User: Acyl carrier proteins hold their cargo on an arm attached to a conserved serine. How does a binder meet that serine in the acyl carrier protein of Cellulomonas wangsupingiae?

The target sequence, possibly one domain of the protein: MDEVEVKVRTTLARVVPPGVDVPALPADADLVEDVGLDSLRVVALLTGIEDELGVECEPDLLDEPGRRSVRALVEHLSPLVADARGDAARAAGTGDDALRSATVEAEPLVR

The starting design, a 77-residue minibinder: SPNKIFQRKLMDVYRLVQKGAPEGVPMEEVLRRVDKKFEDIEKFINKLGEEEYRELMKIFEDFMKGIYALIEELFGN

Predicted starting complex, target first:
């Protein structure tokens, strides 16, 4: 599944250089070193992800070698997406027992 | 941190360019706004230490090339 991975790969497909086969791209490929995203494409990827998922990305997500992959992006984004869905469900009244403010730091382990 | 501020500034420029096309902003006006943003970014980088300056200026120069090419694609004939 992985709705977050699908959206990340869909966004990535719009920004990669010609000839990159995103569906076949290993999840752990380095988007800068292995795929060759330049500075503009990194920015386009991050802005596209924010728009597609409705979250605010850390702007330096792709700064660190080893953390510049689809897998790393999905790991970072999944809790943010979960928080955004939780906030939307509470605003719509489904499961709404608390009038919590929207927050990017909602903890997925809170039980 | 300087890297986060720098990257957010790049994202702001990108969004400015992308928003200008559907809003019908003239190419000359988009270029003027982008050049102002690039001046702000260069001033920010100039305040950093030598090593950060070299690193971020390299990224910034690459980004500027991409942005001008994007403007040409979205607004050019």
């Amino acid at each position: 599944m992985d709705e977050v991975e699908v959206k990340v790969r869909t966004t990535l497909a719009r920004v990669v250089p010609p000839g990159v086969d995103v569906p076949a791209l290993p999840a752990d490929a380095d988007l800068v070193e292995d795929v060759g995203l330049d500075s503009l494409r990194v920015v386009a990827l991050l802005t596209g992800i924010e728009d597609e998922l409705g979250v605010e990305c850390e702007p330096d997500l792709l700064d660190e070698p080893g953390r510049r992959s689809v897998r790393a992006l999905v790991e970072h984004l999944s809790p943010l997406v979960a928080d955004a869905r939780g906030d939307a469900a509470r605003a719509a009244g489904t499961g709404d027992d608390a009038l919590r403010s929207a927050t990017v730091e909602a903890e997925p382990l809170v039980r | 941190s300087p890297n986060k501020i720098f990257q957010r500034k790049l994202m702001d420029v990108y969004r400015l360019v992308q928003k200008g096309a559907p809003e019908g902003v003239p190419m000359e006006e988009v270029l003027r706004r982008v050049d102002k943003k690039f001046e702000d970014i260069e001033k920010f980088i100039n305040k950093l230490g030598e090593e950060e300056y070299r690193e971020l200026m390299k990224i910034f120069e690459d980004f500027m090339k991409g942005i001008y090419a994007l403007i040409e694609e979205l607004f050019g004939n």

Reply: Every structure and binding outcome here is computed, not measured. The serine is target S39, and D62 on the binder's third helix hydrogen bonds to it. Next come the target's hydrophobic L40, V43 and L46, covered by binder L10, M11, Y14, F63 and I67. Farther along, K4, R8 and R15 on the binder's first helix face acidic target residues.

User: How does the binder mutation E55->Q classify: increased, decreased or unchanged binding?

Reply: Predicted binding is essentially unchanged. Position 55, on the third helix, makes no steady contact as either residue. Binder R8 loses its salt bridge to target E56, at no evident cost. The starting design stays.

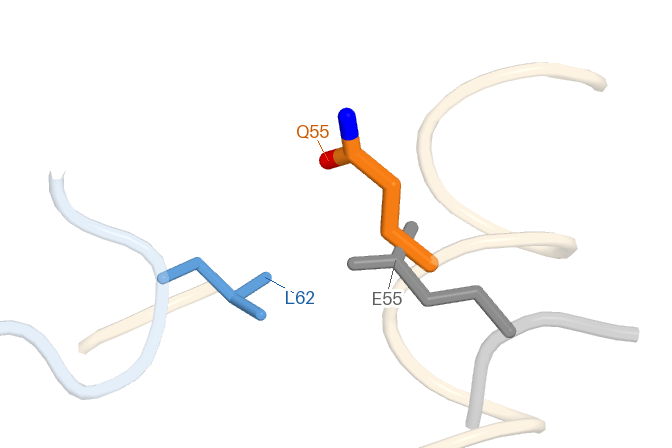
E55->Q near target L62, with the old side chain gray, the new one orange and target residues blue. Only one of the repeated predictions is pictured each time, with dashes for its possible hydrogen bonds; the text counts only contacts that most of the models share.

User: Does Q7->M + P22->A + E50->D + I67->L outperform the starting design?

Reply: Yes, it is predicted to outperform it. Binder position 7 still rests on target P59, and position 67 on target L40, while binder positions 22 and 50 make no steady contact before or after. Methionine may suit the nonpolar proline ring better than glutamine does, but the contacts don't explain the gain or single out a mutation. All four carry forward in the best design so far.

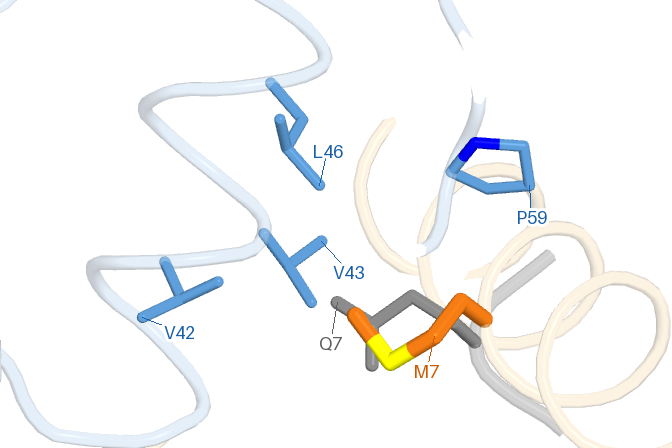
Q7->M beside target V43, L46 and P59.

User: Is R8->Y + L10->F + R15->Q + I59->P an upgrade on that?

Reply: No, it is a large predicted downgrade, with no reliable binding arrangement. The mutations remove the arginines that pair with target E50, D51 and E56, enlarge the residue on target V43, and put proline in the third helix near target S39. Any of these could contribute.

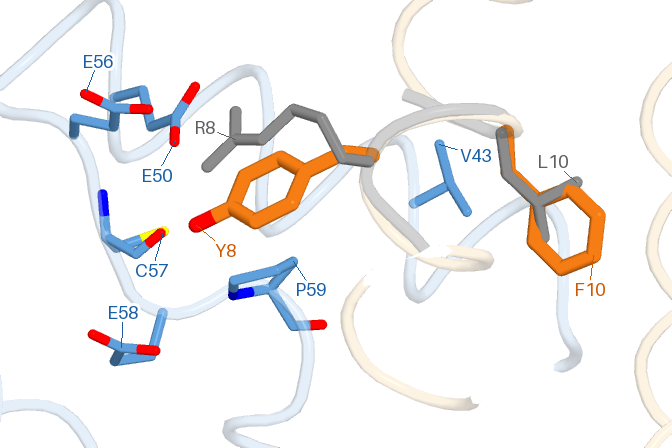
R8->Y + L10->F overlaid on the earlier pose, near target V43, E50 and E56.

User: Is M11->Y + Y14->F + D62->N + G66->I harmful or helpful to the complex?

Reply: Very harmful, by prediction, and the binder's placement becomes uncertain. Binder M11 lies against target V43, L46, E50 and P59, where a rigid ring may fit less well than a flexible chain. Binder Y14 also loses its hydroxyl, D62 its charge, and position 66 gains bulk near target L40. Their effects can't be separated.

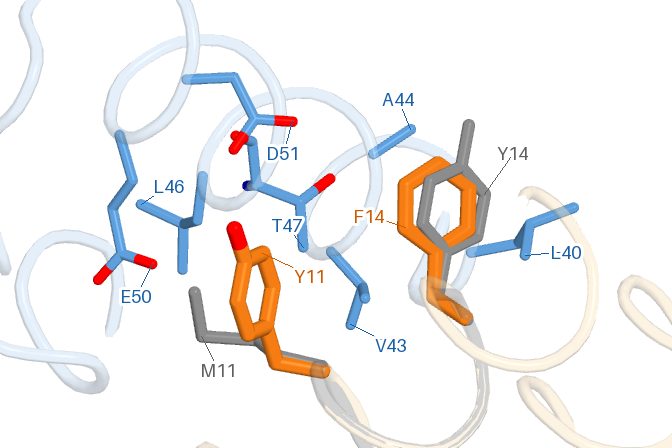
M11->Y + Y14->F overlaid on the earlier pose, near target L40, V43, L46 and T47.

User: Should I expect K4->Y + R8->Q + L10->M + D62->F to leave binding intact, or change it?

Reply: Expect a change, much for the worse. The binder shifts. Its Y4 hydrogen bonds to target E50 but gives up lysine's salt bridge to E58, while its Q8 and M10 make no steady contact. Binder F62 trades hydrogen bonds to target S39 for packing around V32, V42 and L62. The new contacts apparently cannot make up for those lost.

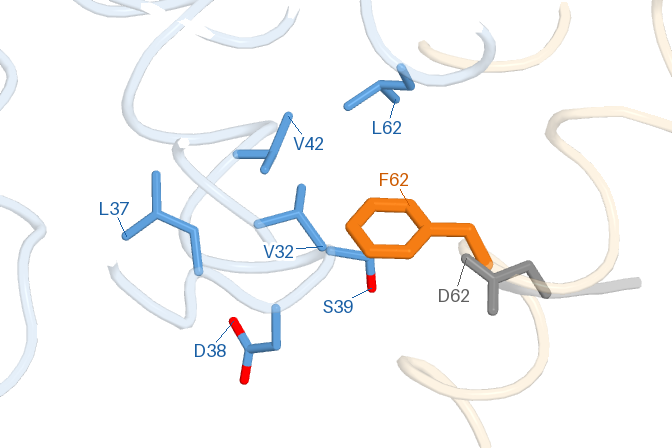
D62->F near target V32, S39 and V42, with the old binder overlaid on the new pose.

User: Is binding increased, decreased or unchanged with R8->F + L10->W + I59->L + F63->L?

Reply: It is predicted to decrease sharply, leaving no trustworthy pose to inspect. Phenylalanine cannot replace binder R8's salt bridges to target E50 and E56, and tryptophan may crowd target V43. The two third-helix mutations near target S39 look milder, but none is isolated.

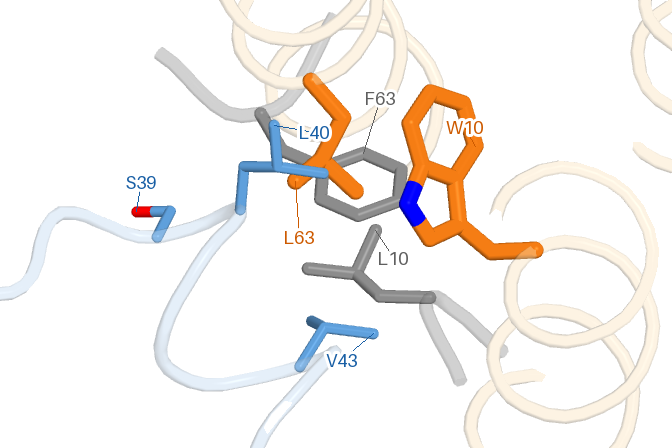
F63->L + L10->W beside target S39, L40 and V43.

User: Is it fair to say K4->E + R8->K + R15->Y + L67->A outperforms the best design so far?

Reply: No, it is predicted to underperform badly, and its position on the target is unresolved. Binder E4 would bring negative charge toward target E58 and D60, Y15 cannot form salt bridges, and K8 offers fewer hydrogen bonds than arginine. Binder A67 would also cover less of target L40. A poorer charge match is a plausible cause.

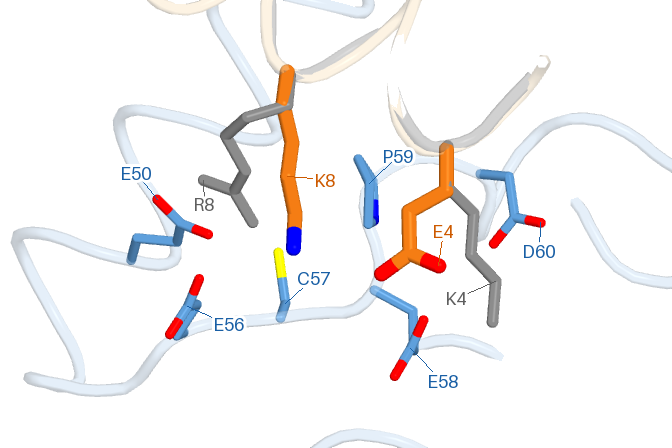
K4->E + R8->K overlaid on the earlier pose, near target E50, E56, E58 and D60.

User: Is K4->R an upgrade?

Reply: No, it is a predicted sideways move. At the start of the binder's first helix, arginine keeps the salt bridge to target E58 and adds one to D60, but no longer leans on P59. Either positive residue seems to suit this acidic loop. K4 stays.

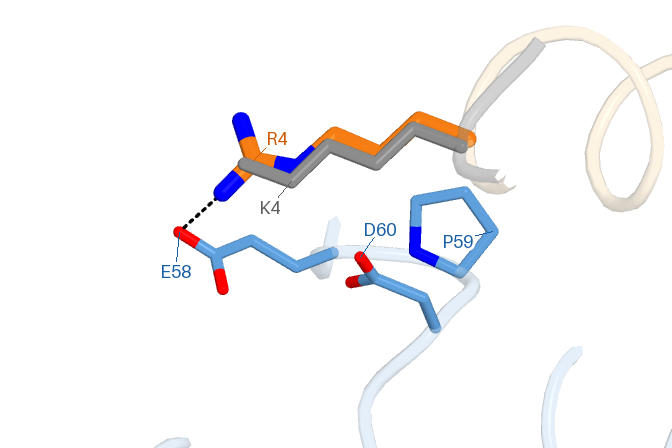
K4->R beside target E58, P59 and D60.

User: Does Y14->I help or harm the complex?

Reply: It is predicted to harm it. Binder Y14 spreads across target L40, V43, A44 and T47, whereas isoleucine reaches only V43 and T47. Binder M11 also loses touch with target P59. This face of the target helix seems to need a broad side chain, so hydrophobicity alone falls short. Y14 stays.

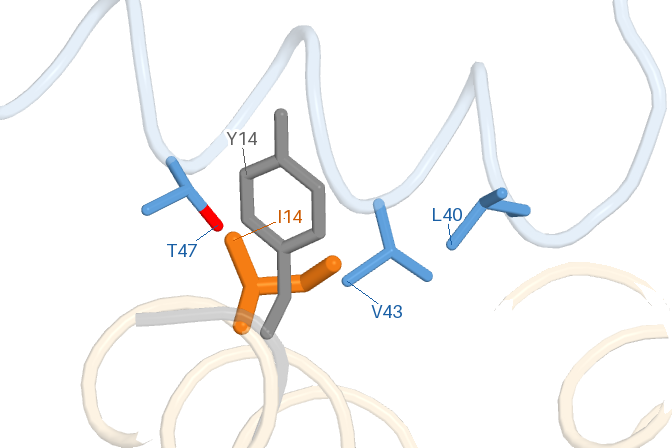
Y14->I near target L40, V43 and T47, with the old binder overlaid on the new pose.

User: Would K4->N + M7->D + D62->Y + G66->Y leave binding intact?

Reply: No, predicted binding changes greatly for the worse, and no dependable pose emerges. The binder loses its salt bridge to target E58 and swaps the methionine on target P59 for an acid beside an already acidic loop. The tyrosines may also crowd target S39 and L40. Which matters most is unclear.

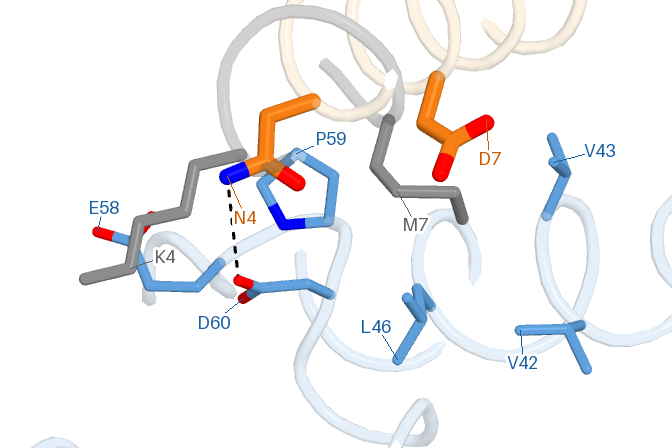
K4->N + M7->D near target E58, P59 and D60.

User: How would you classify the effect of R15->Q alone?

Reply: A large decrease in predicted binding. Binder R15 lies over target T47 and forms salt bridges with E50 and D51, while the shorter, neutral glutamine makes no steady contact. The binder shifts and its K4 leaves target E58, P59 and D60, though its S1 and N3 find new hydrogen bonds. R15 appears to anchor the helix, and its loss may be enough to explain the earlier round containing this mutation.

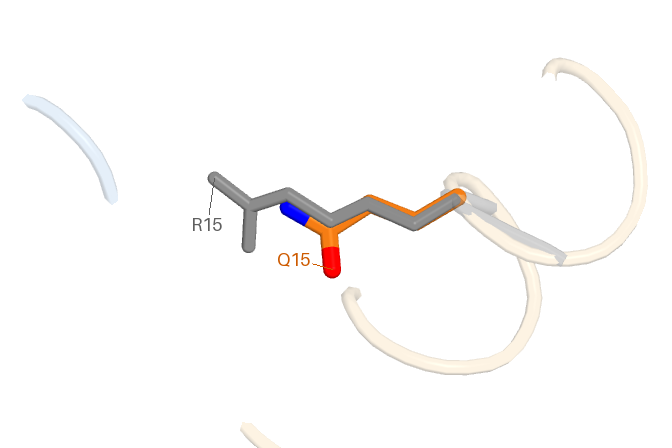
R15->Q, with the old binder overlaid on the new pose and no target residue near enough to draw.

User: Does K4->P + Y14->G + I59->M + D62->E outperform the best design so far?

Reply: No, it falls far behind in the predictions. Binder P4 touches only target D60, G14 loses all of tyrosine's packing, and E62 merely grazes target S39. Binder M59 makes a backbone hydrogen bond to that serine, evidently too little compensation. The loss at position 14 fits the isoleucine result, although proline and glycine may also unsettle the helix.

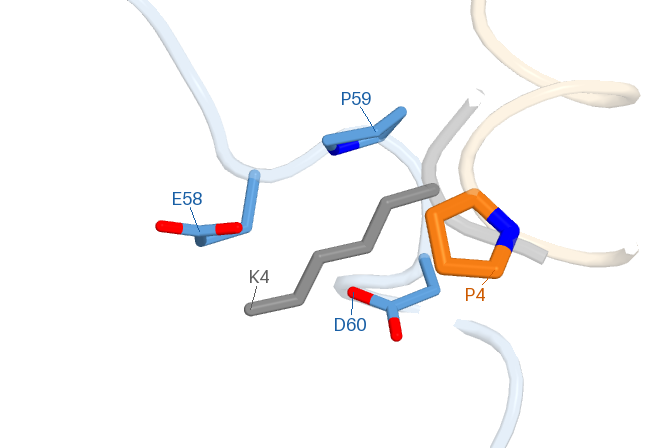
K4->P beside target E58, P59 and D60.

User: Would F63->T be an upgrade?

Reply: No, the prediction is about level. Binder F63 rests against target S39, L40 and V43. Threonine keeps the L40 contact and hydrogen bonds to S39, while binder D62 lets go of that serine. One polar partner may be substituting for another, and the ring seems dispensable. F63 is retained.

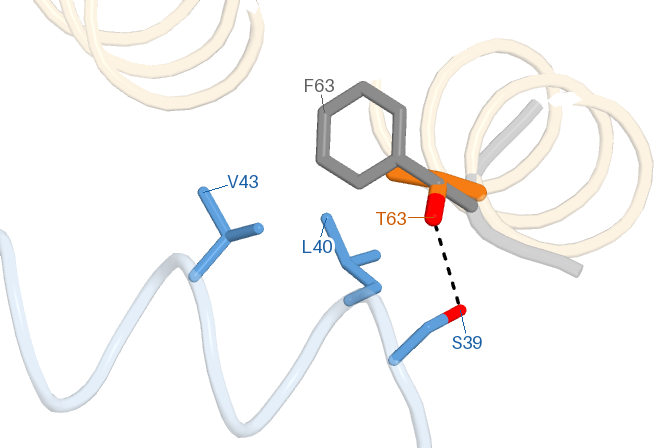
F63->T beside target S39, L40 and V43.

User: Is R8->H + R15->Y + L67->D + L70->F helpful or harmful?

Reply: Strongly harmful in the modelling, which yields no convincing placement. Both binder arginines facing target E50, D51 and E56 are gone, and an acid replaces the leucine on hydrophobic target L40, with extra bulk nearby at binder position 70. Losing R15 may suffice, judging by the glutamine variant.

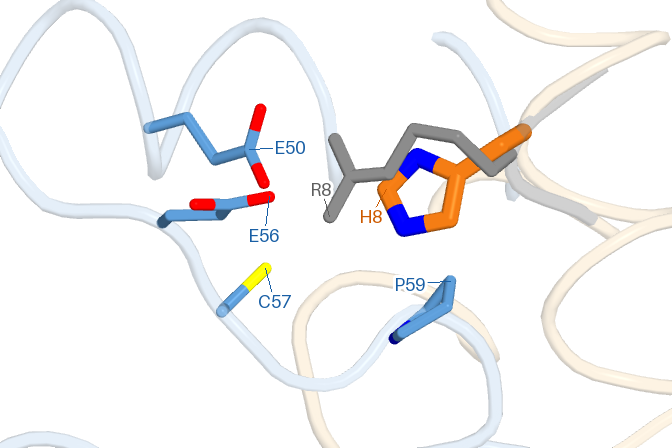
R8->H overlaid on the earlier pose, near target E50, E56, C57 and P59.

User: Should I expect M7->R to change binding or leave it intact?

Reply: Expect it to change for the better. Binder R7 keeps the contact with target P59 and adds a salt bridge to target D63. Arginine probably suits this spot because its long stem can lie on the proline while its charged tip reaches the acid. It carries forward in the best design so far.

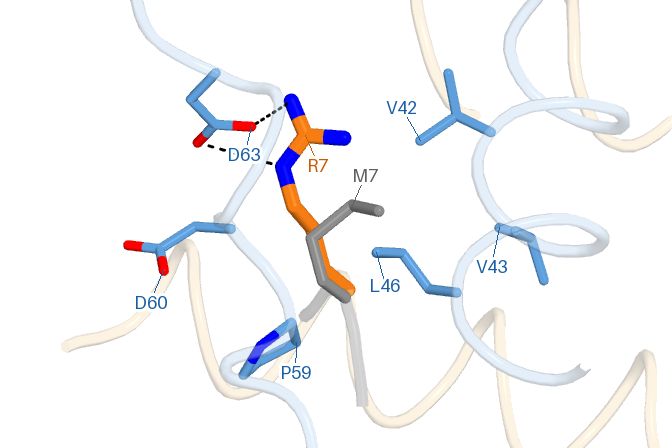
M7->R beside target P59, D60 and D63.

User: Does Y14->E + R15->K + D62->E + L70->R increase binding, decrease it or leave it unchanged?

Reply: Predicted binding decreases greatly. Binder E14 loses target L40 and sets a charge against V43 and A44. Binder K15 keeps the salt bridge to target E50, but loses the one to D51 and the hydrogen bond to T47's backbone. Binder E62 still hydrogen bonds to target S39, though no longer to its backbone, and binder R70 now lies on target L40. The earlier single mutations make positions 14 and 15 the likeliest causes.

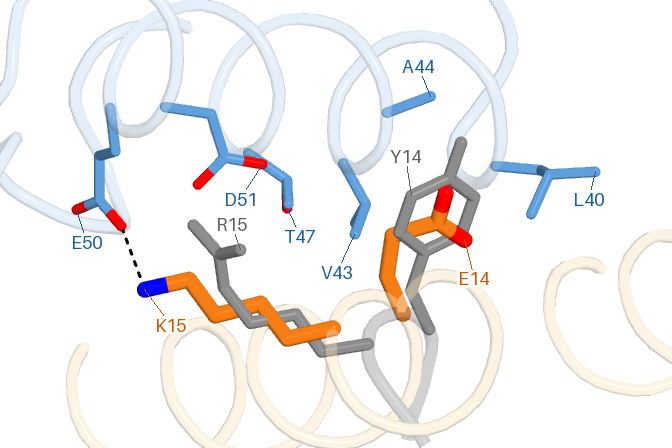
Y14->E + R15->K near target L40, V43, T47, E50 and D51.

User: Which design is best overall?

Reply: The one carrying Q7->R + P22->A + E50->D + I67->L relative to the start. It has a confidently modelled interface and is predicted to bind better than the starting design.

Its sequence is: SPNKIFRRKLMDVYRLVQKGAAEGVPMEEVLRRVDKKFEDIEKFINKLGDEEYRELMKIFEDFMKGLYALIEELFGN

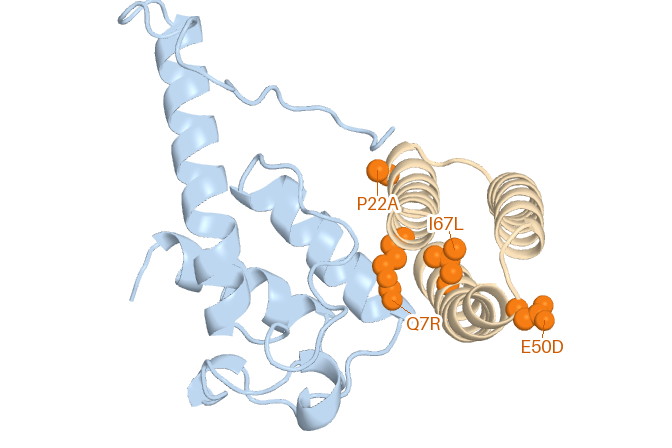
The whole final complex, with the target pale blue, the binder pale orange and the side chains that differ from the start as orange spheres.

User: So what does this target want from a binder?

Reply: The predictions favor a hydrophobic center flanked by positive charges. The clearest evidence, from single mutations, supports arginine at binder position 15 for target E50 and D51, a broad ring like tyrosine at 14 across target L40, V43, A44 and T47, and arginine at 7 for target P59 and D63. Binder position 4 takes lysine or arginine against target E58.

Binder R8, which pairs with target E50 and E56, and the nonpolar L10, M11 and L67 look worth keeping, though they only ever change alongside other residues. Target S39 appears to suit a hydrogen-bonding partner, either binder D62 or a threonine at 63.

The predictions argue against shrinking binder position 14 or neutralizing 15. More tentatively, they disfavor acids facing the target's acidic loop or hydrophobic patch, and added bulk at binder positions 10, 11, 62 and 66.